# Reading an antibody interface, mutant by mutant

The target was a putative transcription factor from Gammaproteobacteria, possibly a single domain of it. The binder was an antibody Fv, whose heavy chain (HC) and light chain (LC) are each numbered sequentially here, without an antibody numbering scheme.

Target sequence: MVEPEQIKKAFGEVLREERLKAGLSQERLALQCGIDRTFVSMLERGLRQPSLVTLFVVSKELSLSPSELLDQVLADLVNRKALPP

Starting design: VH: EVQLQESGPSLVKPSQTLSLTCSVTGDSISIGRLSWIRKFPGNKLEYMGYINSYGLISYHPSLKSRISITRDTSKNQHYLQLSSVTTEDTATYYCANLKNGYWGEGTLVTVSA VL: DIVLTQSPATLSVTPGDSVSLSCRASQSVRNKVHWYQQKSHESPRLLIKYVFILASGIPSRFSGSGSGTDFTLSINSVETEDFGMYFCQQSKAAPATFGGGTKLEIK

The two are predicted to dock like this:
């Protein structure tokens, strides 16, 4: 139905937007999440897919529920026309 | 669940400083971004500014010279100060977390001589 | 600032009617538009986020559509509890801004 590359790109864009709204550098977000800055960079560029654990950890550090983060991913996929509304 | 409640004086004289408190309850959970919004007579809403859980502050440019948003994390309270008020600052003031849809009840502040 | 223009300013309907409320942005806000309801003597309530995603507990008679600069909130078969003010809000660019509102009232 939706291509994996489109999901990774959508997640990466949402992660970047929310990180910037939180006022966090990639390094500071990585430190708060207990992951490498390089991994955050790759996630934001759509070069890696997040695990479910990664989703929970990053959403917590961004003060979002995992479902809110996924709602934004769904909205982005609709905007990319990868999913119907 | 998070609950927000505004408090402070309902009447402020022109040229004085409007000071409000937003109390956050419901498990002492980090609220994330806490925003202040006001509603003018005539139903116009204005976004005033925010402070996030990391202490980053952002103000509406038109208010930047007069506004201060701060917090006390030990009390789960956030504060709004708006200096040099005029009658045009009469409004209902809300604290809110817009992303999760949590709004306080709002408090009417009238600026009158 | 991005200006959001809502129309009509007032909409008078009979319960059971279906209605659409318009929100137009002065520049593209992509999918960063949200809708709030405010009833008399209540705080605003989030209805729809990101154009079309219903907030928790919001009935399915509410729906949203649009993209870019033109957005619509639709209410299928208006109920008596739906009367009140409706505001759109954009979160694409700082500062966040609200539309001027549409008052939905009983005919």
């Amino acid at each position: 139905m939706v291509e994996p590359e489109q999901i990774k790109k959508a997640f990466g864009e949402v992660l970047r937007e929310e990180r910037l709204k939180a006022g966090l550098s990639q390094e500071r977000l990585a430190l708060q999440c207990g992951i490498d800055r390089t991994f955050v960079s790759m996630l934001e560029r759509g070069l890696r897919q997040p695990s479910l654990v990664t989703l929970f950890v990053v959403s917590k550090e961004l003060s979002l529920s995992p479902s809110e983060l996924l709602d934004q991913v769904l909205a982005d996929l609709v905007n990319r026309k990868a999913l119907p509304p | 669940e998070v609950q927000l409640q505004e408090s402070g004086p309902s009447l402020v004289k022109p040229s004085q400083t409007l000071s409000l408190t937003c109390s956050v309850t419901g498990d002492s959970i980090s609220i994330g971004r806490l925003s202040w919004i006001r509603k003018f007579p005539g139903n116009k809403l204005e976004y005033m500014g925010y402070i996030n859980s990391y202490g980053l502050i952002s103000y509406h440019p038109s208010l930047k010279s007069r506004i201060s948003i701060t917090r006390d994390t030990s009390k789960n309270q956030h504060y709004l100060q708006l200096s040099s008020v005029t009658t045009e600052d009469t409004a209902t003031y809300y604290c809110a977390n817009l992303k999760n849809g949590y709004w306080g009840e709002g408090t009417l502040v009238t600026v009158s001589a | 600032d991005i200006v959001l223009t809502q129309s009509p300013a007032t909409l008078s309907v009979t319960p059971g009617d279906s209605v659409s409320l318009s929100c137009r942005a002065s520049q593209s806000v992509r999918n960063k538009v949200h809708w709030y309801q405010q009833k008399s003597h209540e705080s605003p309530r989030l209805l729809i986020k990101y154009v079309f995603i219903l907030a928790s507990g919001i009935p399915s008679r509410f729906s949203g559509s649009g993209s870019g600069t033109d957005f619509t909130l639709s209410i299928n078969s208006v109920e008596t509890e739906d009367f009140g003010m409706y505001f759109c809000q954009q979160s694409k660019a700082a500062p966040a801004t609200f539309g001027g509102g549409t008052k939905l009232e009983i005919k």

All structures and binding outcomes here came from computation, and none was measured.

In the starting model, the LC lay against an acidic, helical surface. LC R30 formed salt bridges with target E13, E17 and D76, LC K32 with target E17, and the framework residue LC K49 with target E68 and D71. From CDR-L2, LC Y50, F52 and I53 packed along the target helix bearing D71, Q72, A75 and V78.

The HC made hydrogen bonds to the target backbone: HC R33 at K21, HC N52 at A22 and HC Y54 at E61. HC K99 paired with target E18, but also sat near the like charge of target K21.

A script chose the changes. Each mutant was built on and compared with the best design so far, called the parent.

## 1. HC R33H

For HC R33H, the prediction was that binding went up. The CDR-H1 arginine had donated a hydrogen bond to the backbone of target K21, whereas the histidine found no steady partner. Elsewhere, HC K99 now packed against target L64, and LC N31 against target A75.

Removing a long, positive side chain from beside a target lysine may have eased repulsion and let the neighbours settle, outweighing the lost bond. This mutant became the parent.

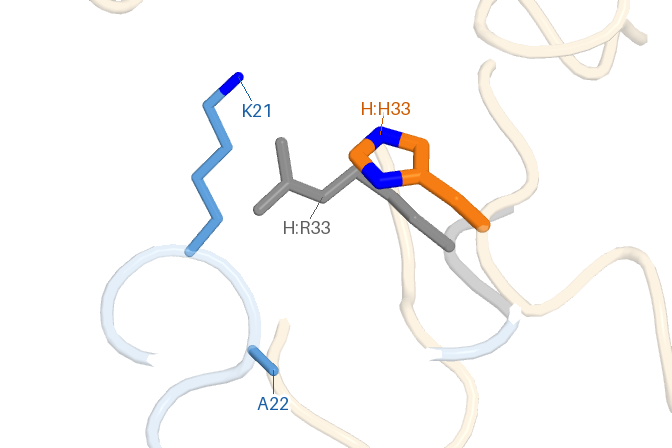
HC R33H near target K21 and A22, with the old side chain gray, the new one orange and target residues blue, as in all the close-ups. Each close-up shows one of several predicted models, with close polar atoms joined by dashes; the description keeps to bonds found in a majority of the models.

## 2. HC G32L and LC Y50K/I53R

The computed verdict on HC G32L with LC Y50K/I53R was greatly reduced binding, and the complex could not be modelled reliably. In the parent, LC Y50 had hydrogen-bonded to target E68 and Q72 while resting on Q72 and A75. LC I53 had packed against target D71, and HC G32, in CDR-H1, had only grazed target S63.

Positive charges might seem to suit an acidic helix, but flexible lysine and arginine may have been poor substitutes for a ring and a branched hydrocarbon. The loss could not be assigned to any one change, and the parent stayed.

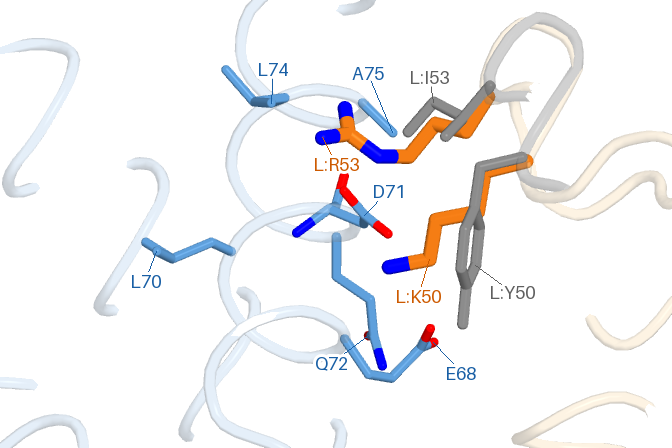
LC Y50K/I53R laid onto the parent's pose, beside target E68, D71, Q72 and A75.

## 3. HC Y54V and LC F52V/S91Q

The mutant HC Y54V with LC F52V/S91Q was predicted to be an impaired binder. HC Y54, in CDR-H2, had packed against target L24, Q32 and E61 and hydrogen-bonded to E61. Valine, short and without a hydroxyl, merely brushed that area. LC V52 kept the phenylalanine's contacts with target A75 and V78 but lost P85. Position 91, in CDR-L3, remained at the fringe of target K21.

Some contacts appeared elsewhere, including HC I29 on target L64, but LC N31 lost its hold on target A75. Shrinking both aromatic residues probably cost too much contact surface. The mutant was dropped.

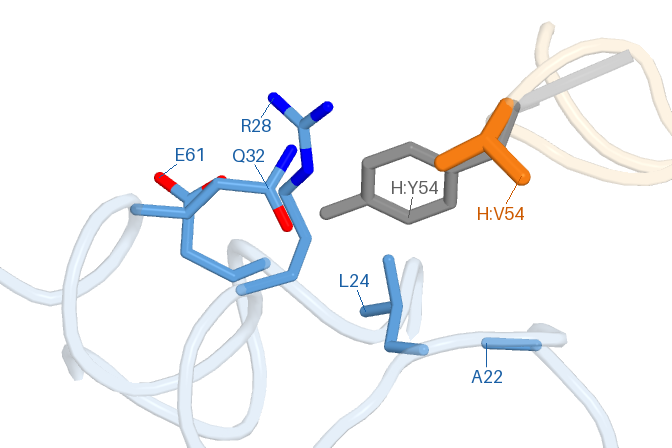
HC Y54V near target A22, L24, Q32 and E61.

## 4. HC L56M/K99L and LC I53L

Relative to the parent, HC L56M/K99L with LC I53L came out worse in modelled binding. In CDR-H3, leucine preserved the packing of HC K99 on target L64 but gave up the salt bridge to target E18. HC M56, in CDR-H2, packed on target G23, which leucine had only skimmed, and LC L53 still met target D71.

Leaving target E18 without this polar partner was a plausible cost, although the other changes may have contributed. None was kept.

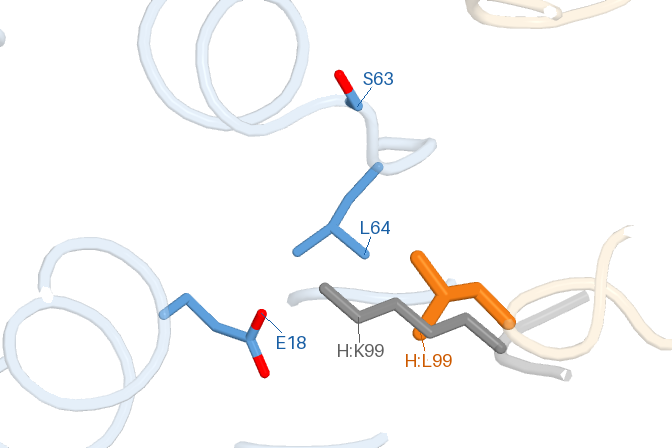
HC K99L beside target E18, S63 and L64.

## 5. HC Y54S and LC Y50S/F52Y

Consider HC Y54S with LC Y50S/F52Y, which was predicted to weaken binding severely. No dependable pose emerged. The parent's tyrosines had combined packing with hydrogen bonds, HC Y54 around target E61 and LC Y50 around target Q72, while LC F52 had covered the nonpolar target residues A75, V78 and P85.

Serine retains a hydroxyl but lacks tyrosine's reach and flat face, so the mutant probably lost support on both chains. The hydroxyl added at LC 52 could not be judged separately. The parent was retained.

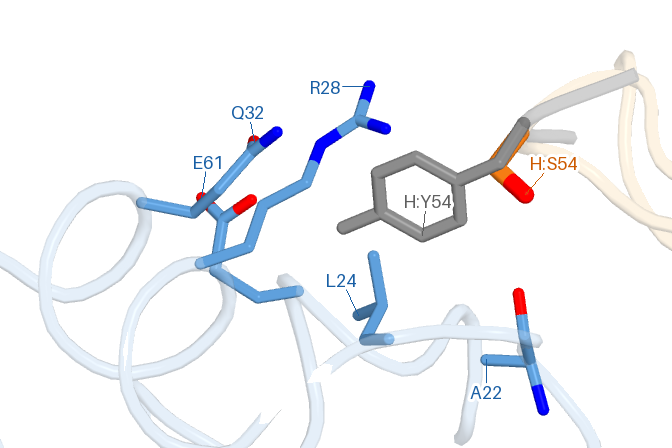
HC Y54S laid onto the parent's pose, near target L24, Q32 and E61.

## 6. HC L56E

With HC L56E, the call was that predicted binding went down. Leucine had lightly touched target K21, A22 and G23. Glutamate brushed only A22 and G23 and formed no salt bridge, and LC N31 stopped packing on target A75.

A carboxylate gives up favourable contacts with water as it approaches a protein surface, and here it apparently got nothing in return. Leucine stayed.

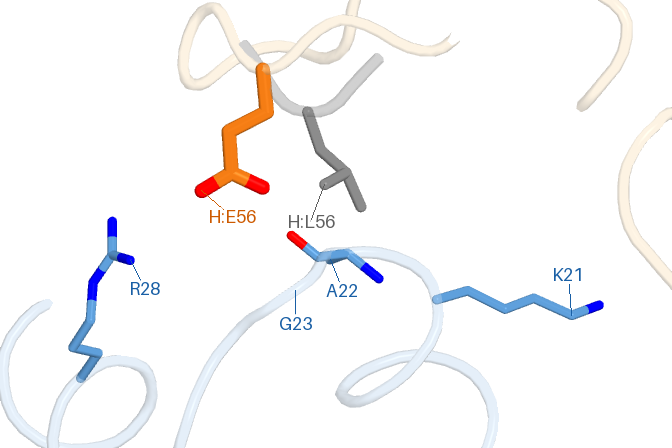
HC L56E near target K21, A22, G23 and R28.

## 7. HC I29L/L56V/K99Y

The modelled verdict on HC I29L/L56V/K99Y was improved binding. HC Y99 replaced the salt bridge to target E18 with a hydrogen bond, and packed against target E18, L64 and E68. HC L29, in CDR-H1, lost isoleucine's faint touch on target S63, while HC V56 remained as peripheral as leucine. Elsewhere, HC N52 gained a hydrogen bond to the backbone of target K21, and LC K49 gained packing on target D71.

Unlike the leucine of mutant 4, tyrosine offered both a broad surface and a polar partner for target E18. That made it a plausible contributor, though it was never tested alone. All three changes entered the new parent.

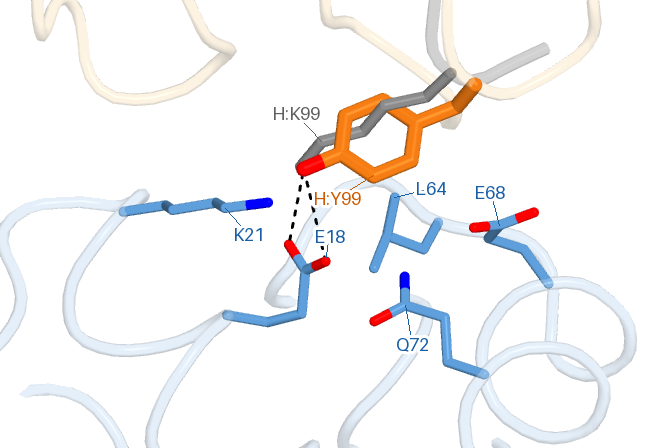
HC K99Y among target E18, K21, L64 and E68.

## 8. HC I31V and LC K49S/Y50H

HC I31V with LC K49S/Y50H gave what was predicted to be a badly impaired binder, with no trustworthy pose. HC I31, in CDR-H1, had made no lasting target contact. LC K49, however, had formed salt bridges with target E68 and D71, right beside the hydrogen bonds of LC Y50.

Serine cannot balance those charges, and histidine is shorter than tyrosine. Together they may have undone the grip on this helix. The parent stood.

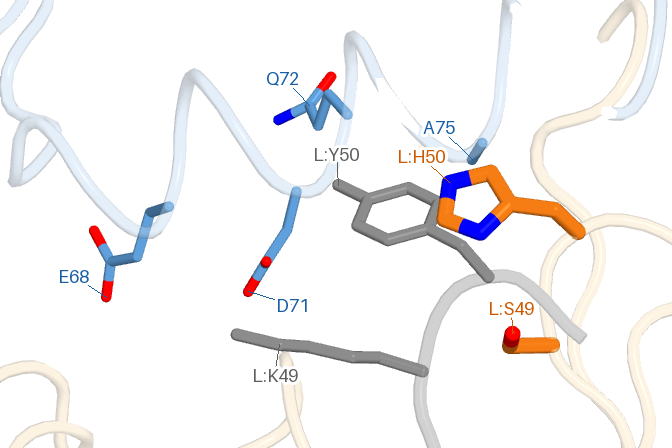
LC K49S/Y50H beside target E68, D71, Q72 and A75.

## 9. HC G32L

Set against the parent, HC G32L alone was computed to bind far worse. Glycine had just reached target S63, and leucine made no stable contact. The hydrogen bond from HC N52 to target K21 disappeared, as did the packing of LC K49 on target D71.

A branched, nonpolar side chain may have sat awkwardly by this polar target loop, but the contacts did little to explain so large a loss. The change was rejected, and it showed that mutant 2 need not have suffered from its LC changes alone.

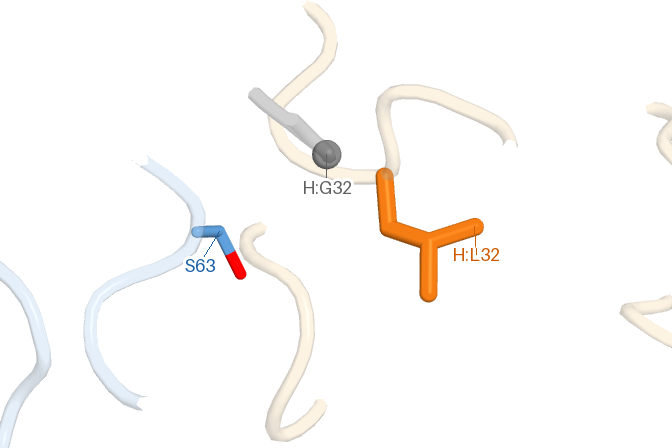
HC G32L near target S63.

## 10. HC Y50Q and LC N31R/S91V

Next consider HC Y50Q with LC N31R/S91V, which sharply worsened predicted binding. In CDR-L1, LC R31 traded asparagine's hydrogen bond to the backbone of target A75 for salt bridges with target E17 and D76. The backbone of LC V91 bonded to target K21, while HC Q50, in CDR-H2, lost tyrosine's slight contact with that residue.

The pose shifted, however. Although LC K32 gained target E18 and LC F52 gained target N79, HC N52 and Y99 lost their hydrogen bonds to target K21 and E18, and HC Y54 left target L24. The new LC contacts seem to have come at the HC's expense. The mutant was discarded.

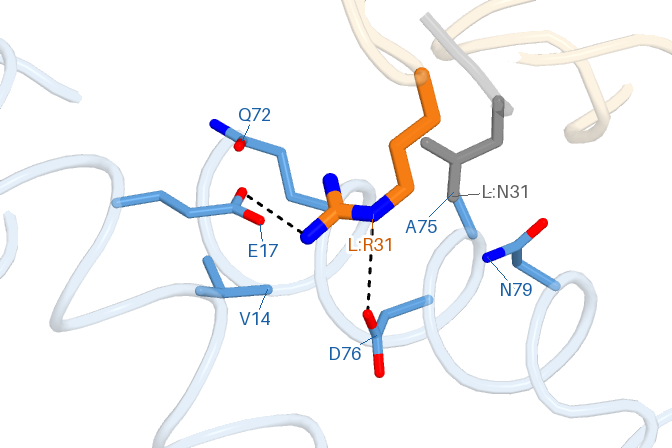
LC N31R near target E17, A75, D76 and N79.

## 11. LC I53V

The call for LC I53V was that predicted binding fell steeply. Valine, only one carbon smaller, still packed on target D71, and LC K32 even gained a hydrogen bond to target Q72. The contacts did not account for this result. Isoleucine was kept.

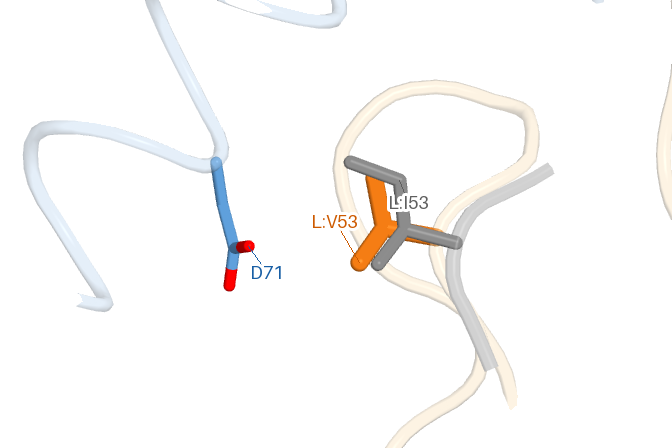
LC I53V beside target D71.

## 12. HC G32K/L34I and LC S91D

For HC G32K/L34I with LC S91D, the predicted verdict was reduced binding. HC K32 lost glycine's marginal contact with target S63, and HC position 34, also in CDR-H1, had no regular target partner before or after. LC D91, like serine, only brushed target K21 and formed no salt bridge.

The mutant added charges without pairing them, which may have been costly, but the contacts singled out no cause. The parent was unchanged.

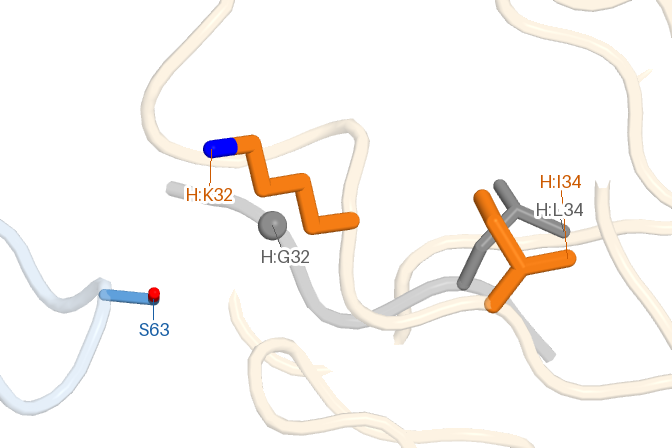
HC G32K/L34I near target S63.

## 13. LC Y50N

LC Y50N was modelled as a severely impaired binder, for which no reliable pose was found. Asparagine can form hydrogen bonds, but it was presumably too small to reach target E68 and Q72 while covering A75 as tyrosine had.

This isolated change agreed with the mutants carrying lysine, serine or histidine here, suggesting that both the ring and its hydroxyl's reach mattered. Tyrosine remained.

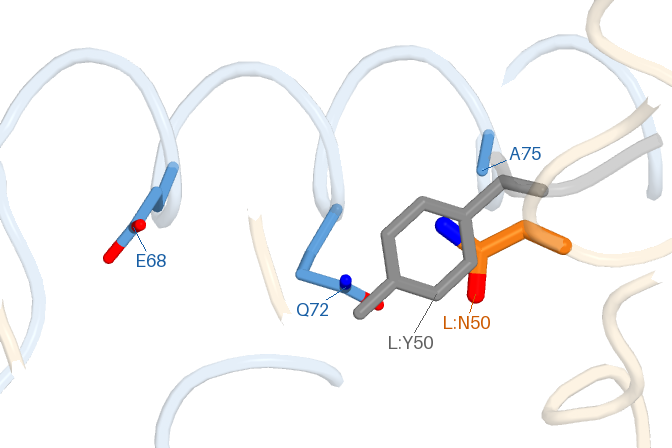
LC Y50N beside target E68, Q72 and A75.

## 14. HC I31S/G32K/N100S

Compared with the parent, HC I31S/G32K/N100S was predicted to bind better. This time HC K32 packed against target S63, which glycine had barely reached. Neither HC position 31 nor position 100, in CDR-H3, held a steady target contact before or after.

Since the same lysine made no such contact in mutant 12, its effect appeared to depend on context. The smaller serines may have let the loops accommodate it, but no change could take sole credit. All three were carried forward.

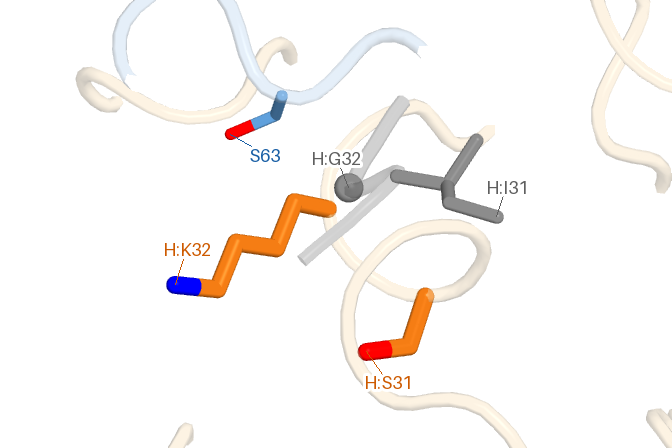
HC I31S/G32K near target S63.

## 15. LC P95I

Consider LC P95I, which left predicted binding about where it was. Neither proline nor isoleucine at this CDR-L3 position engaged the target consistently, which fitted the neutral result. The parent was kept.

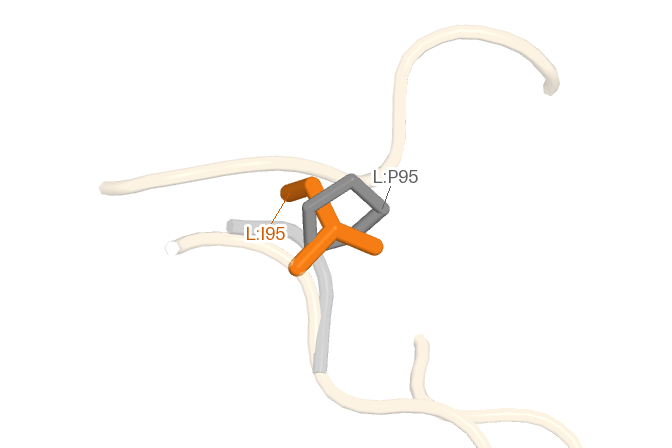
LC P95I, with no target residue close enough to be drawn.

## The resulting design

The best design overall was mutant 14, which carried HC I29L/I31S/G32K/R33H/L56V/K99Y/N100S and the original LC. It was predicted to bind far better than the starting design, with a confidently modelled interface.

Final design: VH: EVQLQESGPSLVKPSQTLSLTCSVTGDSLSSKHLSWIRKFPGNKLEYMGYINSYGVISYHPSLKSRISITRDTSKNQHYLQLSSVTTEDTATYYCANLYSGYWGEGTLVTVSA VL: DIVLTQSPATLSVTPGDSVSLSCRASQSVRNKVHWYQQKSHESPRLLIKYVFILASGIPSRFSGSGSGTDFTLSINSVETEDFGMYFCQQSKAAPATFGGGTKLEIK

In the final model, the HC had closed around the target loop holding S63 and L64. HC L29, K32 and H33 all packed on target S63, HC S53 hydrogen-bonded to it, and HC H33 bonded to the backbone of target L62 and S63.

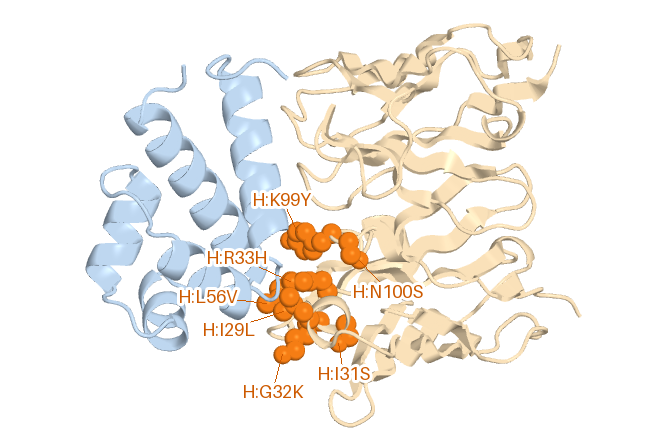
The whole final complex, with the target pale blue, the binder pale orange and side chains that differ from the start as orange spheres.

## What this target wants from a binder

Along the target helix running through E68 to V78, the predictions favoured keeping tyrosine at LC 50 and isoleucine at LC 53, both supported by single changes. Beside them, LC F52 covered nonpolar surface and LC N31 bonded to the target backbone. Positive side chains at LC 30, 32 and 49 met the target's acidic residues, although their individual worth was not tested.

On the HC, the models favoured tyrosines that both pack and hydrogen-bond, at position 54 for target E61 and at position 99 for target E18. They preferred histidine to arginine at 33, and accepted lysine at 32 in the company of serines at 31 and 100.

The predictions argued against shrinking the interface aromatics, placing leucine at HC 32, putting an unpaired acid at HC 56, or gaining salt bridges at the cost of the pose. They favoured well-fitted packing with polar partners for the target's polar groups, and both chains seated at once.